# Designing a minibinder against a Paniceae DUF6598 domain

A tyrosine stands out on the target strand at the centre of this site, offering a binder both an aromatic face and a hydroxyl group. The target is a DUF6598 domain-containing protein from Paniceae, and the binder is an 86-residue minibinder. All structures and effects here come from a structure prediction model, so real binding may differ.

Target sequence: MYGERCALDVKYMVLMNAVEARVEVKVLRLGAISGSVNMKLHAKTSGFDEVIRLFRGAAPEPGSRLKFAVAVERHNNLDLYIEAAPRDNPFVGKEKKTMSCSWRQFNFGSGYHGTDEVEAELGNFAKVSVKVIWRSYR

Starting binder: MFELEFKPPIDEDGEEAEYRVYIFSENGTRSALIKLEIGDKRYLINVQISDDGDKLTLKASQNKDNEDHKIIEEVIRKVVKELLKR

In silico complex, binder last:
Amino acid sequence: MYGERCALDVKYMVLMNAVEARVEVKVLRLGAISGSVNMKLHAKTSGFDEVIRLFRGAAPEPGSRLKFAVAVERHNNLDLYIEAAPRDNPFVGKEKKTMSCSWRQFNFGSGYHGTDEVEAELGNFAKVSVKVIWRSYR
Amino acid sequence: MFELEFKPPIDEDGEEAEYRVYIFSENGTRSALIKLEIGDKRYLINVQISDDGDKLTLKASQNKDNEDHKIIEEVIRKVVKELLKR
Repeated sequence: MYGERCALDVKYMVLMNAVEARVEVKVLRLGAISGSVNMKLHAKTSGFDEVIRLFRGAAPEPGSRLKFAVAVERHNNLDLYIEAAPRDNPFVGKEKKTMSCSWRQFNFGSGYHGTDEVEAELGNFAKVSVKVIWRSYR
Repeated sequence: MFELEFKPPIDEDGEEAEYRVYIFSENGTRSALIKLEIGDKRYLINVQISDDGDKLTLKASQNKDNEDHKIIEEVIRKVVKELLKR
């Protein structure tokens, strides 16, 4: 009975003409600001009604990789949104006193195979490497 | 990445539908890619498990008629159950 107390919404999208995007995000460098850095990573692809939340939490140590997989329809796009923000007390009042975050968005066209890679600065919070490895389902 | 083998449902002719499932998900994440093969058909399925709640509810992002919809939903339920264990 107690295991039935959590309502979990599960969204899904079924694709037959699609490829696998393996997404790797590596933190190359954390900024010299005091305190920790929080990161968000979202994916969006046409046909999926909502944003796919890949990651939300403290930025991993430099050199560590985050790995995810997303299905993308052939001849379509994958949008990746990466955000970095300072890790403050999340309960500083009901409203954030200072909104300070940096974000980047990347668009990748789906491929049969191959790898896309970009590096980006997320303000002065972090430098990251984003890699998308395309695999056909065969 | 891990692979799950589910006992397939038996169709009206008494034949088992064999399928193979591969799941890619990082520990502690609420999203996954499911690779599902049924006969000659190959499905890729994006799955997003939402935030906390009291009941499991499955919602298709796109409602399309699919001849394998019962198998797909059963697979998704089993995958979600396994992800919550990890």

The binder's fourth and fifth strands flank the target stretch from L8 to L15 and pair with its backbone. The binder's helix covers target V10, V14 and that tyrosine, Y12, while its third strand lies across target E20 and A69 to A71.

Every replacement is in the binder. Each round is compared with the working design, the best one so far, which is initially the starting binder.

## Round 1: N to V at position 46

Binder N46, in the fourth strand, pairs with the backbone of target M13, rests against I52 and A71, and hydrogen bonds to the A71 backbone. With valine, predicted affinity falls sharply.

Valine keeps the strand pairing and touches target F48 and A71, but its side chain cannot hydrogen bond. Losing the link to the A71 backbone is the likely cost.

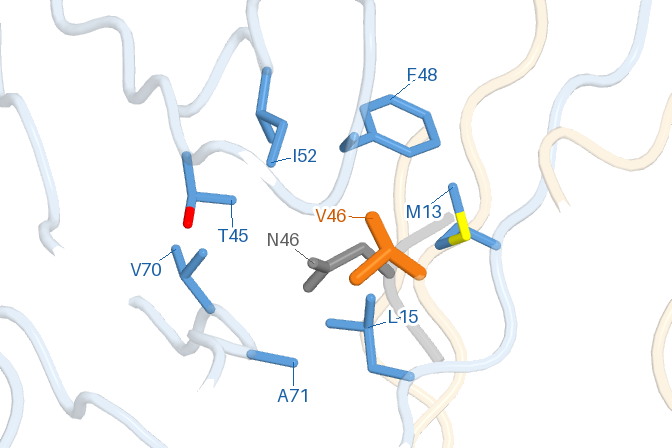
N to V at position 46 near target M13, F48, I52 and A71, with the old side chain gray, the new one orange and target residues blue. Throughout, dashed lines are the polar contacts of just the one model drawn; the text follows the consensus of the predictions, so the two can differ.

## Round 2: L to K at position 36

Binder L36, in the third strand, only grazes target Y137. This replacement is expected to hurt.

The lysine finds no lasting partner, and its neighbour K35 stops packing against target Y137. The leucine may mainly support the binder's own fold, where a charge would fit poorly.

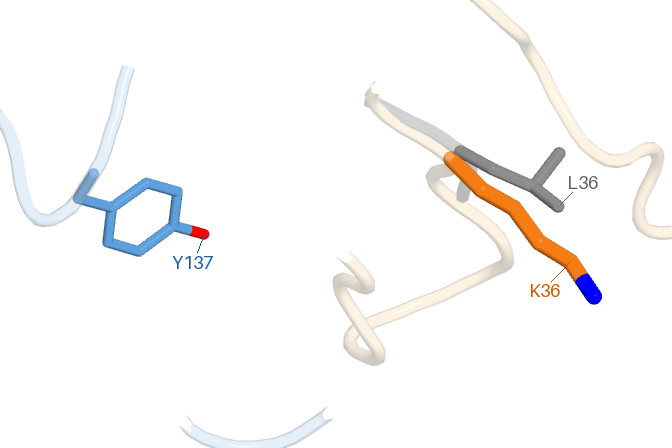
L to K at position 36 beside target Y137.

## Round 3: I to W at position 45 and K to F at position 59

Binder I45 sits against target Y12 and V14. Binder K59 pairs with the backbone of target V10 and Y12, touches K11 and forms a salt bridge with D9. The variant comes out far behind in the prediction.

The tryptophan retains only target V14, and the phenylalanine moves over to target E50, V51 and I52. Several backbone bonds vanish or change partners, suggesting that the strands have slipped out of register. Either replacement could be responsible.

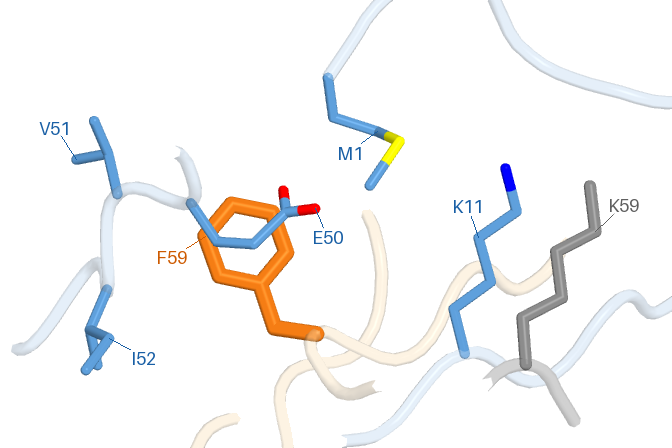
K to F at position 59 with target K11, E50, V51 and I52, the old binder overlaid on the new pose.

## Round 4: D to G at position 52

Binder D52 lies in the loop between the fourth and fifth strands and has no consistent target contact. Predicted affinity rises, and G52 enters the working design.

Glycine merely brushes target A7, L8 and D9, so direct contact explains little. It may let the loop turn more easily, or relieve repulsion from the acidic target D9.

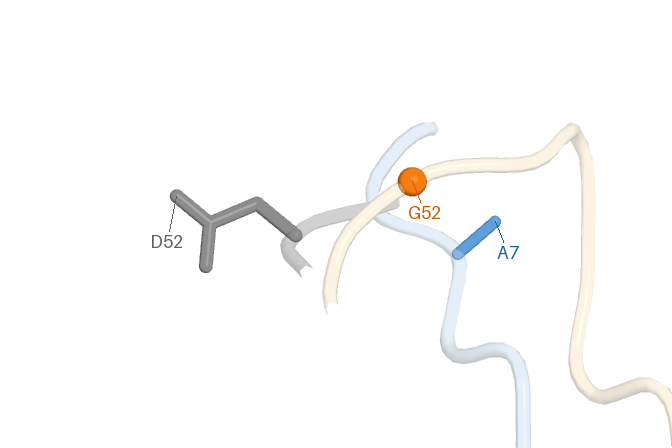
D to G at position 52 near target A7, the old binder overlaid on the new pose.

## Round 5: L to Y at position 58 and I to L at position 72

Binder L58 rests on target V10, and the helix residue I72 on target V14. Together, the replacements lower predicted affinity.

Both contacts survive and the new tyrosine also reaches target Y12, while binder S61 leaves target F48. The larger ring may crowd the space between strand and helix, though the two effects cannot be separated.

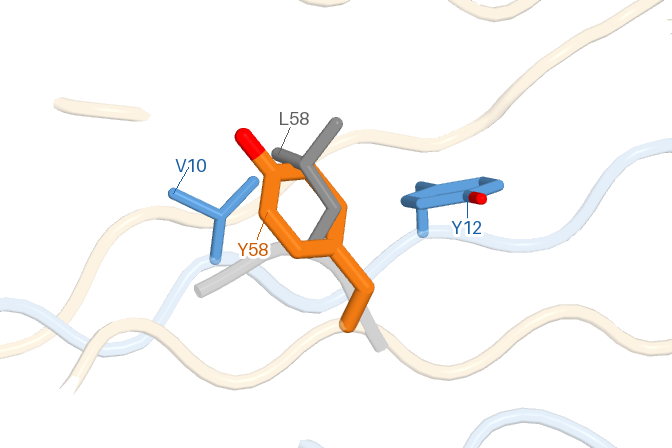
L to Y at position 58 with target V10 and Y12.

## Round 6: L to F at position 44

Binder L44 pairs with the backbone of target L15 and nestles among A18, V19, A71 and Y137. The prediction is essentially unchanged, so leucine stays.

Phenylalanine keeps the pairing and the contacts with target A18 and A71. These small alanines apparently leave room for either hydrophobic side chain.

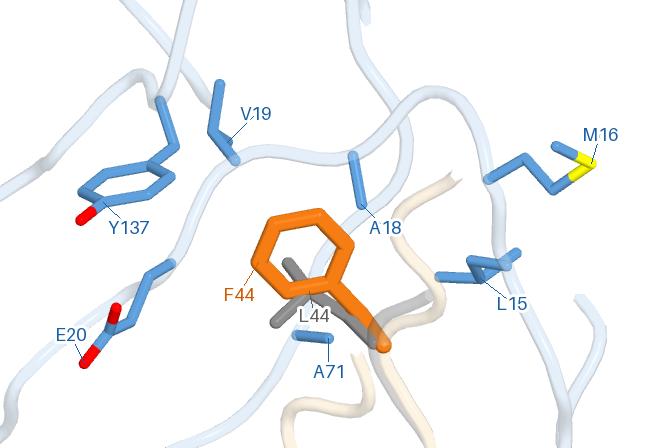
L to F at position 44 among target L15, A18, V19, A71 and Y137.

## Round 7: K to R at position 59 and A to P at position 60

In the working design, binder K59 pairs with the backbone of target V10 and Y12, and binder A60 touches Y12. The variant comes out level in the prediction, and neither replacement is kept.

Arginine preserves the pairing, touches target K11 and forms a salt bridge with D9, while proline lies against Y12. Both seem compatible with the existing strand register.

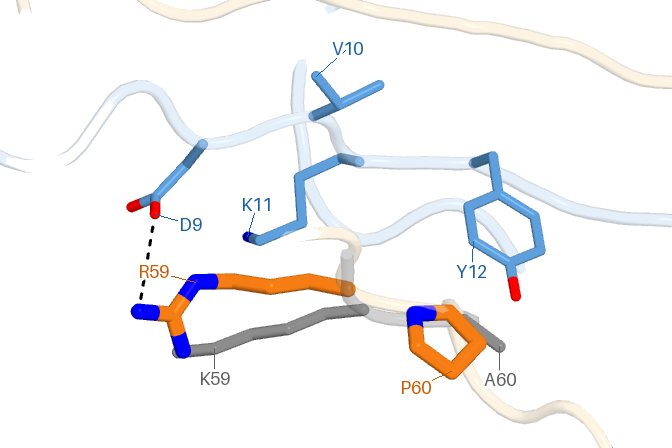
K to R at position 59 and A to P at position 60 along target D9, V10, K11 and Y12.

## Round 8: K to R at position 85

Binder K85, at the end of the helix, has no lasting contact with the target. Predicted affinity holds steady. Arginine finds no partner either, as one would expect for a like-for-like swap outside the interface.

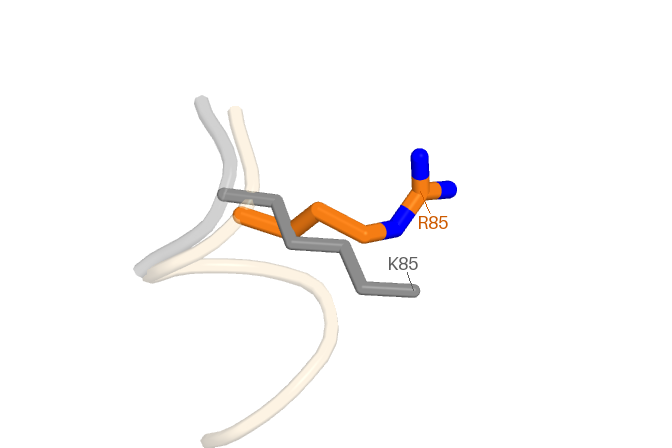
K to R at position 85, with no target residue close enough to draw.

## Round 9: N to F at position 46 and Q to W at position 48

Binder N46 hydrogen bonds to the backbone of target A71. Binder Q48 does the same with target R53, and also touches target F48 and E50. A steep fall in predicted affinity follows.

The phenylalanine spreads over target M13, I52, L54, A69 and V70, and the tryptophan over target K11, Y12, F48, E50 and I52. Strand pairing persists, but both side-chain hydrogen bonds disappear. The extra hydrophobic contact probably cannot make up for them, which agrees with round 1.

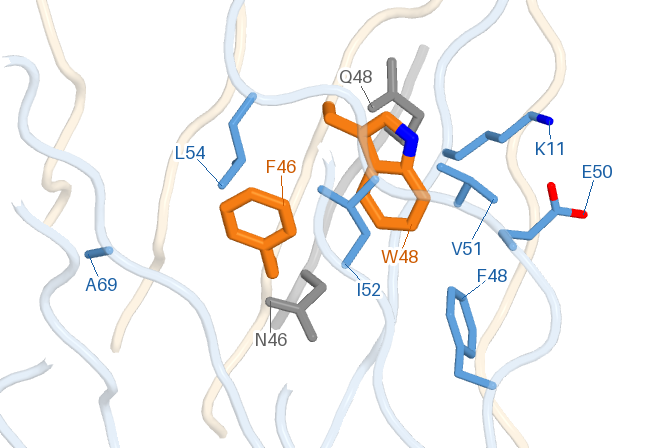
N to F at position 46 and Q to W at position 48 near target K11, F48, I52, L54 and A69.

## Round 10: I to D at position 49 and S to M at position 61

Binder I49 packs against target L8 and V10. Binder S61 pairs with the backbone of target Y12, touches F48 and hydrogen bonds to the D49 backbone. This pair is expected to hurt.

The aspartate makes only glancing contact with target D9 and V10. The methionine reaches target K11, M13 and E50 but drops the bond to D49. A charge beside the hydrophobic L8 and V10 is a plausible problem, although neither replacement is tested alone.

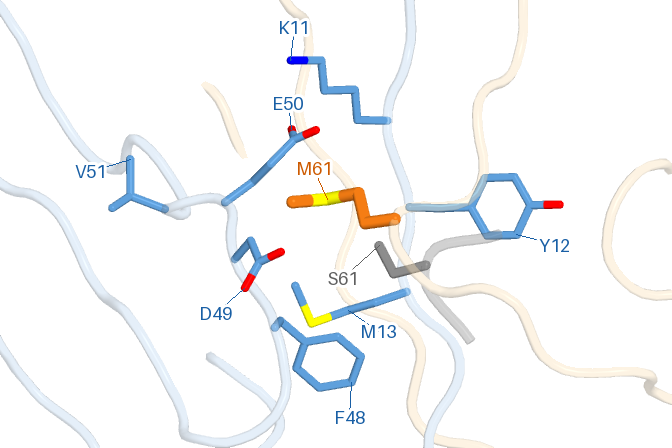
S to M at position 61 near target K11, Y12, M13, F48, D49 and E50.

## Round 11: E to P at position 3 and L to F at position 33

Binder E3 skims target R22, while binder L33 covers target E20, A69, V70 and A71. Predicted affinity hardly moves.

The proline has no regular target contact, and the phenylalanine covers the same residues as leucine. This patch appears open enough to accept a ring without rewarding it.

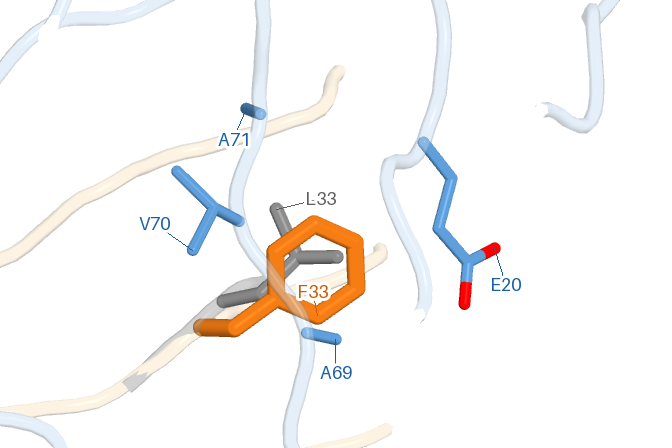
L to F at position 33 over target E20, A69, V70 and A71.

## Round 12: L to E at position 33 and E to R at position 37

Binder L33 lies on the patch just described, and binder E37 hydrogen bonds to target Y137. In the prediction, this variant ties with the working design.

The new glutamate sits near the like-charged target E20 but gains a hydrogen bond to the A71 backbone. The arginine makes little contact with Y137. Gains and losses may cancel, or these positions may simply be permissive.

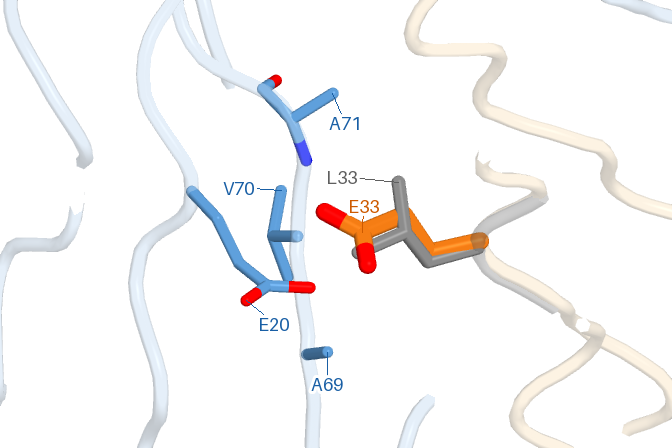
L to E at position 33 over target E20, A69, V70 and A71.

## Round 13: L to F at position 44 and K to R at position 59

Binder L44 sits among target A18, V19, A71 and Y137, and binder K59 pairs with target V10 and Y12. The combination leaves predicted affinity about where it is, and is not adopted.

As before, phenylalanine touches target A18 and A71, and arginine forms a salt bridge with D9. Each preserves the original chemistry and backbone bonds, which may be why so little changes.

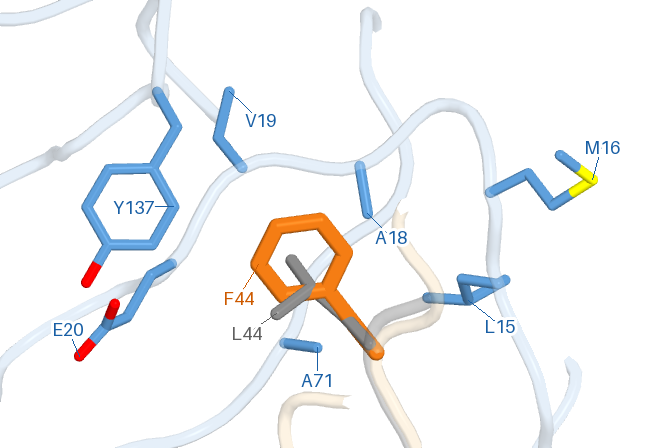
L to F at position 44 with target L15, A18, V19, A71 and Y137.

## Round 14: L to F at position 44 and A to P at position 60

Binder L44 again starts against target A18, V19, A71 and Y137, and binder A60 against target Y12. This variant comes out ahead in the prediction, and both replacements join G52 in the working design.

Phenylalanine now touches target Y137 as well as A18 and A71, and proline rests on Y12. Elsewhere, binder R42 gains a hydrogen bond to the target Y137 backbone, and binder D51 a salt bridge with target R53.

Proline may stiffen the end of the fifth strand while presenting its ring to the tyrosine. However, F44 alone and P60 with R59 show no predicted gain, so the credit belongs to the pair.

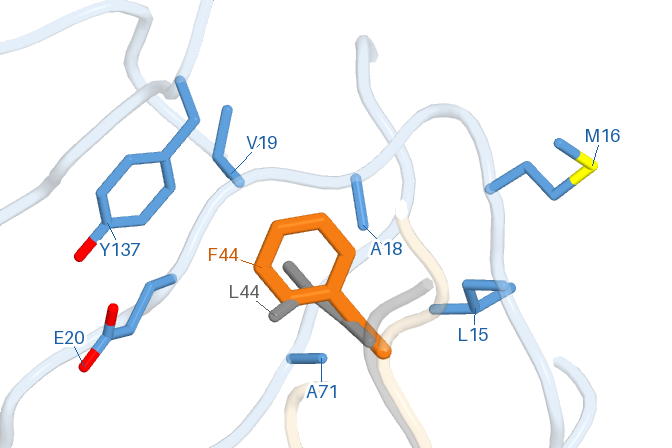
L to F at position 44 beside target L15, A18, A71 and Y137.

## Round 15: F to N at position 24

Binder F24, in the second strand, leans on target R22 and A69. The replacement is expected to make little difference.

Asparagine instead touches target L54 and F68 and hydrogen bonds to the A69 backbone. This edge of the binder seems able to settle into an alternative arrangement.

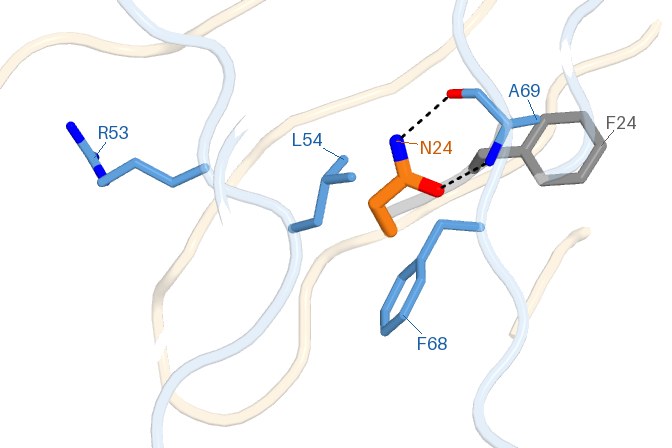
F to N at position 24 near target R53, L54, F68 and A69, the old binder overlaid on the new pose.

## Round 16: E to S at position 26

Binder E26 reaches from a loop to target F68. Predicted affinity stays much the same.

Serine loses that contact, while binder E3 picks up a salt bridge with target R22. The contact with F68 is probably dispensable.

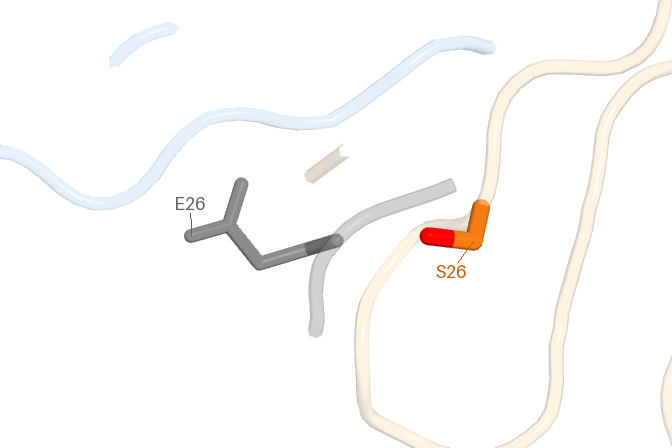
E to S at position 26, the old binder overlaid on the new pose, with no target residue close enough to draw.

## Round 17: K to P at position 55

Binder K55, early in the fifth strand, forms backbone hydrogen bonds with target C6 and L8. Proline puts the design behind in the prediction.

It only brushes target A7 and L8, and binder D54 also loses its pairing with target C6. Proline has no backbone NH to donate, so it probably frays this end of the sheet. At position 60, by contrast, it replaces a residue with no backbone bond to the target.

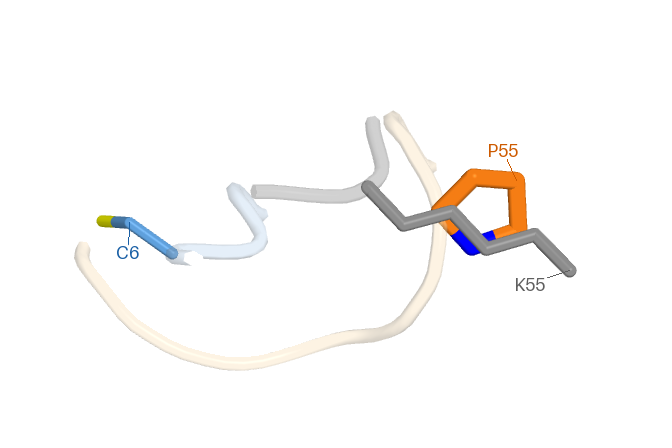
K to P at position 55 beside target C6.

## Round 18: Q to F at position 48

Binder Q48 pairs with the backbone of target K11, touches target F48 and R53, and hydrogen bonds to the R53 backbone. Predicted affinity falls.

The new ring keeps the pairing and packs against target F48 and I52, but the bond to R53 is gone, as is the one from binder S31. Together with round 9, this suggests that the position needs a polar side chain able to reach that backbone.

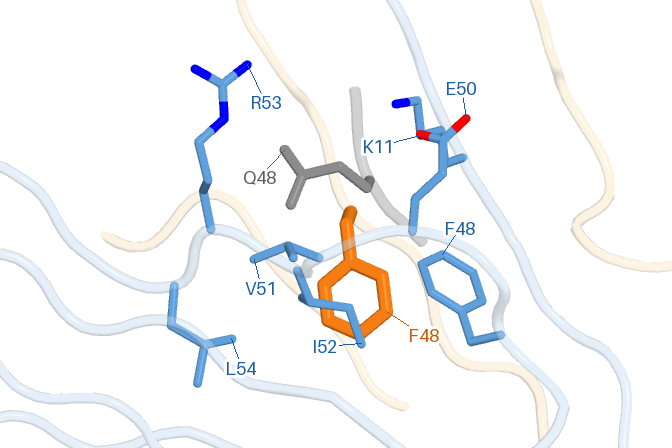
Q to F at position 48 among target K11, F48, I52 and R53.

## Round 19: F to L at position 24 and R to Y at position 42

Binder F24 contacts target R22 and A69, while binder R42 lies against target Y137 and hydrogen bonds to its backbone. The prediction shows no clear change, and the working design stands.

Leucine only skims target E20 and Y137, and tyrosine reproduces the arginine's interactions with Y137. New contacts between binder S25 and target A69 may compensate for the missing phenylalanine.

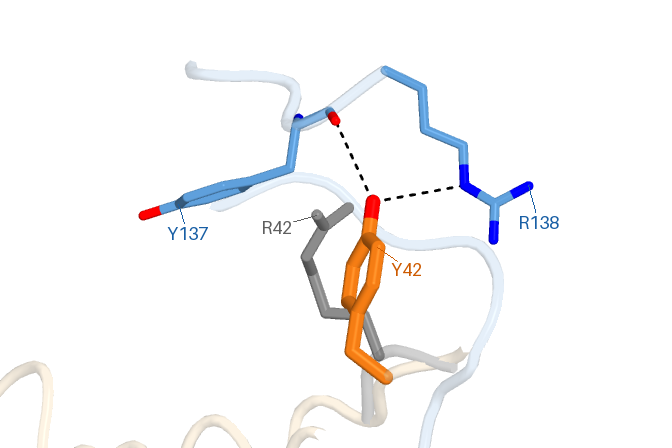
R to Y at position 42 beside target Y137 and R138.

## The final design

The best design overall is the one from round 14, carrying L to F at position 44, D to G at position 52 and A to P at position 60. It comes out far ahead of the starting binder in the prediction, and its interface is modelled with confidence.

Final binder: MFELEFKPPIDEDGEEAEYRVYIFSENGTRSALIKLEIGDKRYFINVQISDGGDKLTLKPSQNKDNEDHKIIEEVIRKVVKELLKR

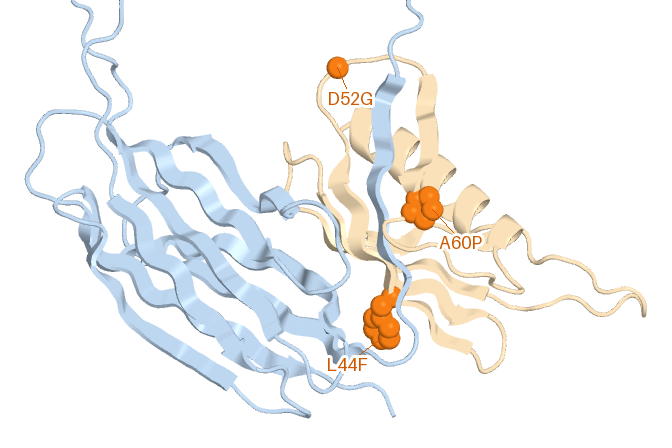
The final complex, with the target pale blue, the binder pale orange and side chains that differ from the start shown as orange spheres.

## What this target wants from a binder

Above all, the predictions favor intact strand pairing along target C6 to L15. Binder positions 44, 46, 48 and 50 supply it on one side, and 54, 55, 57, 59 and 61 on the other. Within that framework they favor the amides N46 and Q48, whose side chains hydrogen bond to the backbone of target A71 and R53.

Around target L8, V10, Y12 and V14, the favored design keeps aliphatic side chains at binder positions 45, 49, 56, 58, 72, 76 and 80, though none is varied alone. Lysine or arginine at binder position 59 suits target D9. The predicted gains come from glycine at 52 and from phenylalanine at 44 combined with proline at 60. Binder positions 24, 26, 33, 37, 42 and 85 tolerate the replacements tried.

The predictions argue against hydrophobic replacements at binder positions 46 and 48, proline at 55 and lysine at 36. With less certainty, they also discourage large aromatics at 45, 58 and 59, and aspartate at 49. On this target, added bulk is not expected to repay a lost hydrogen bond to the backbone in the middle of the site.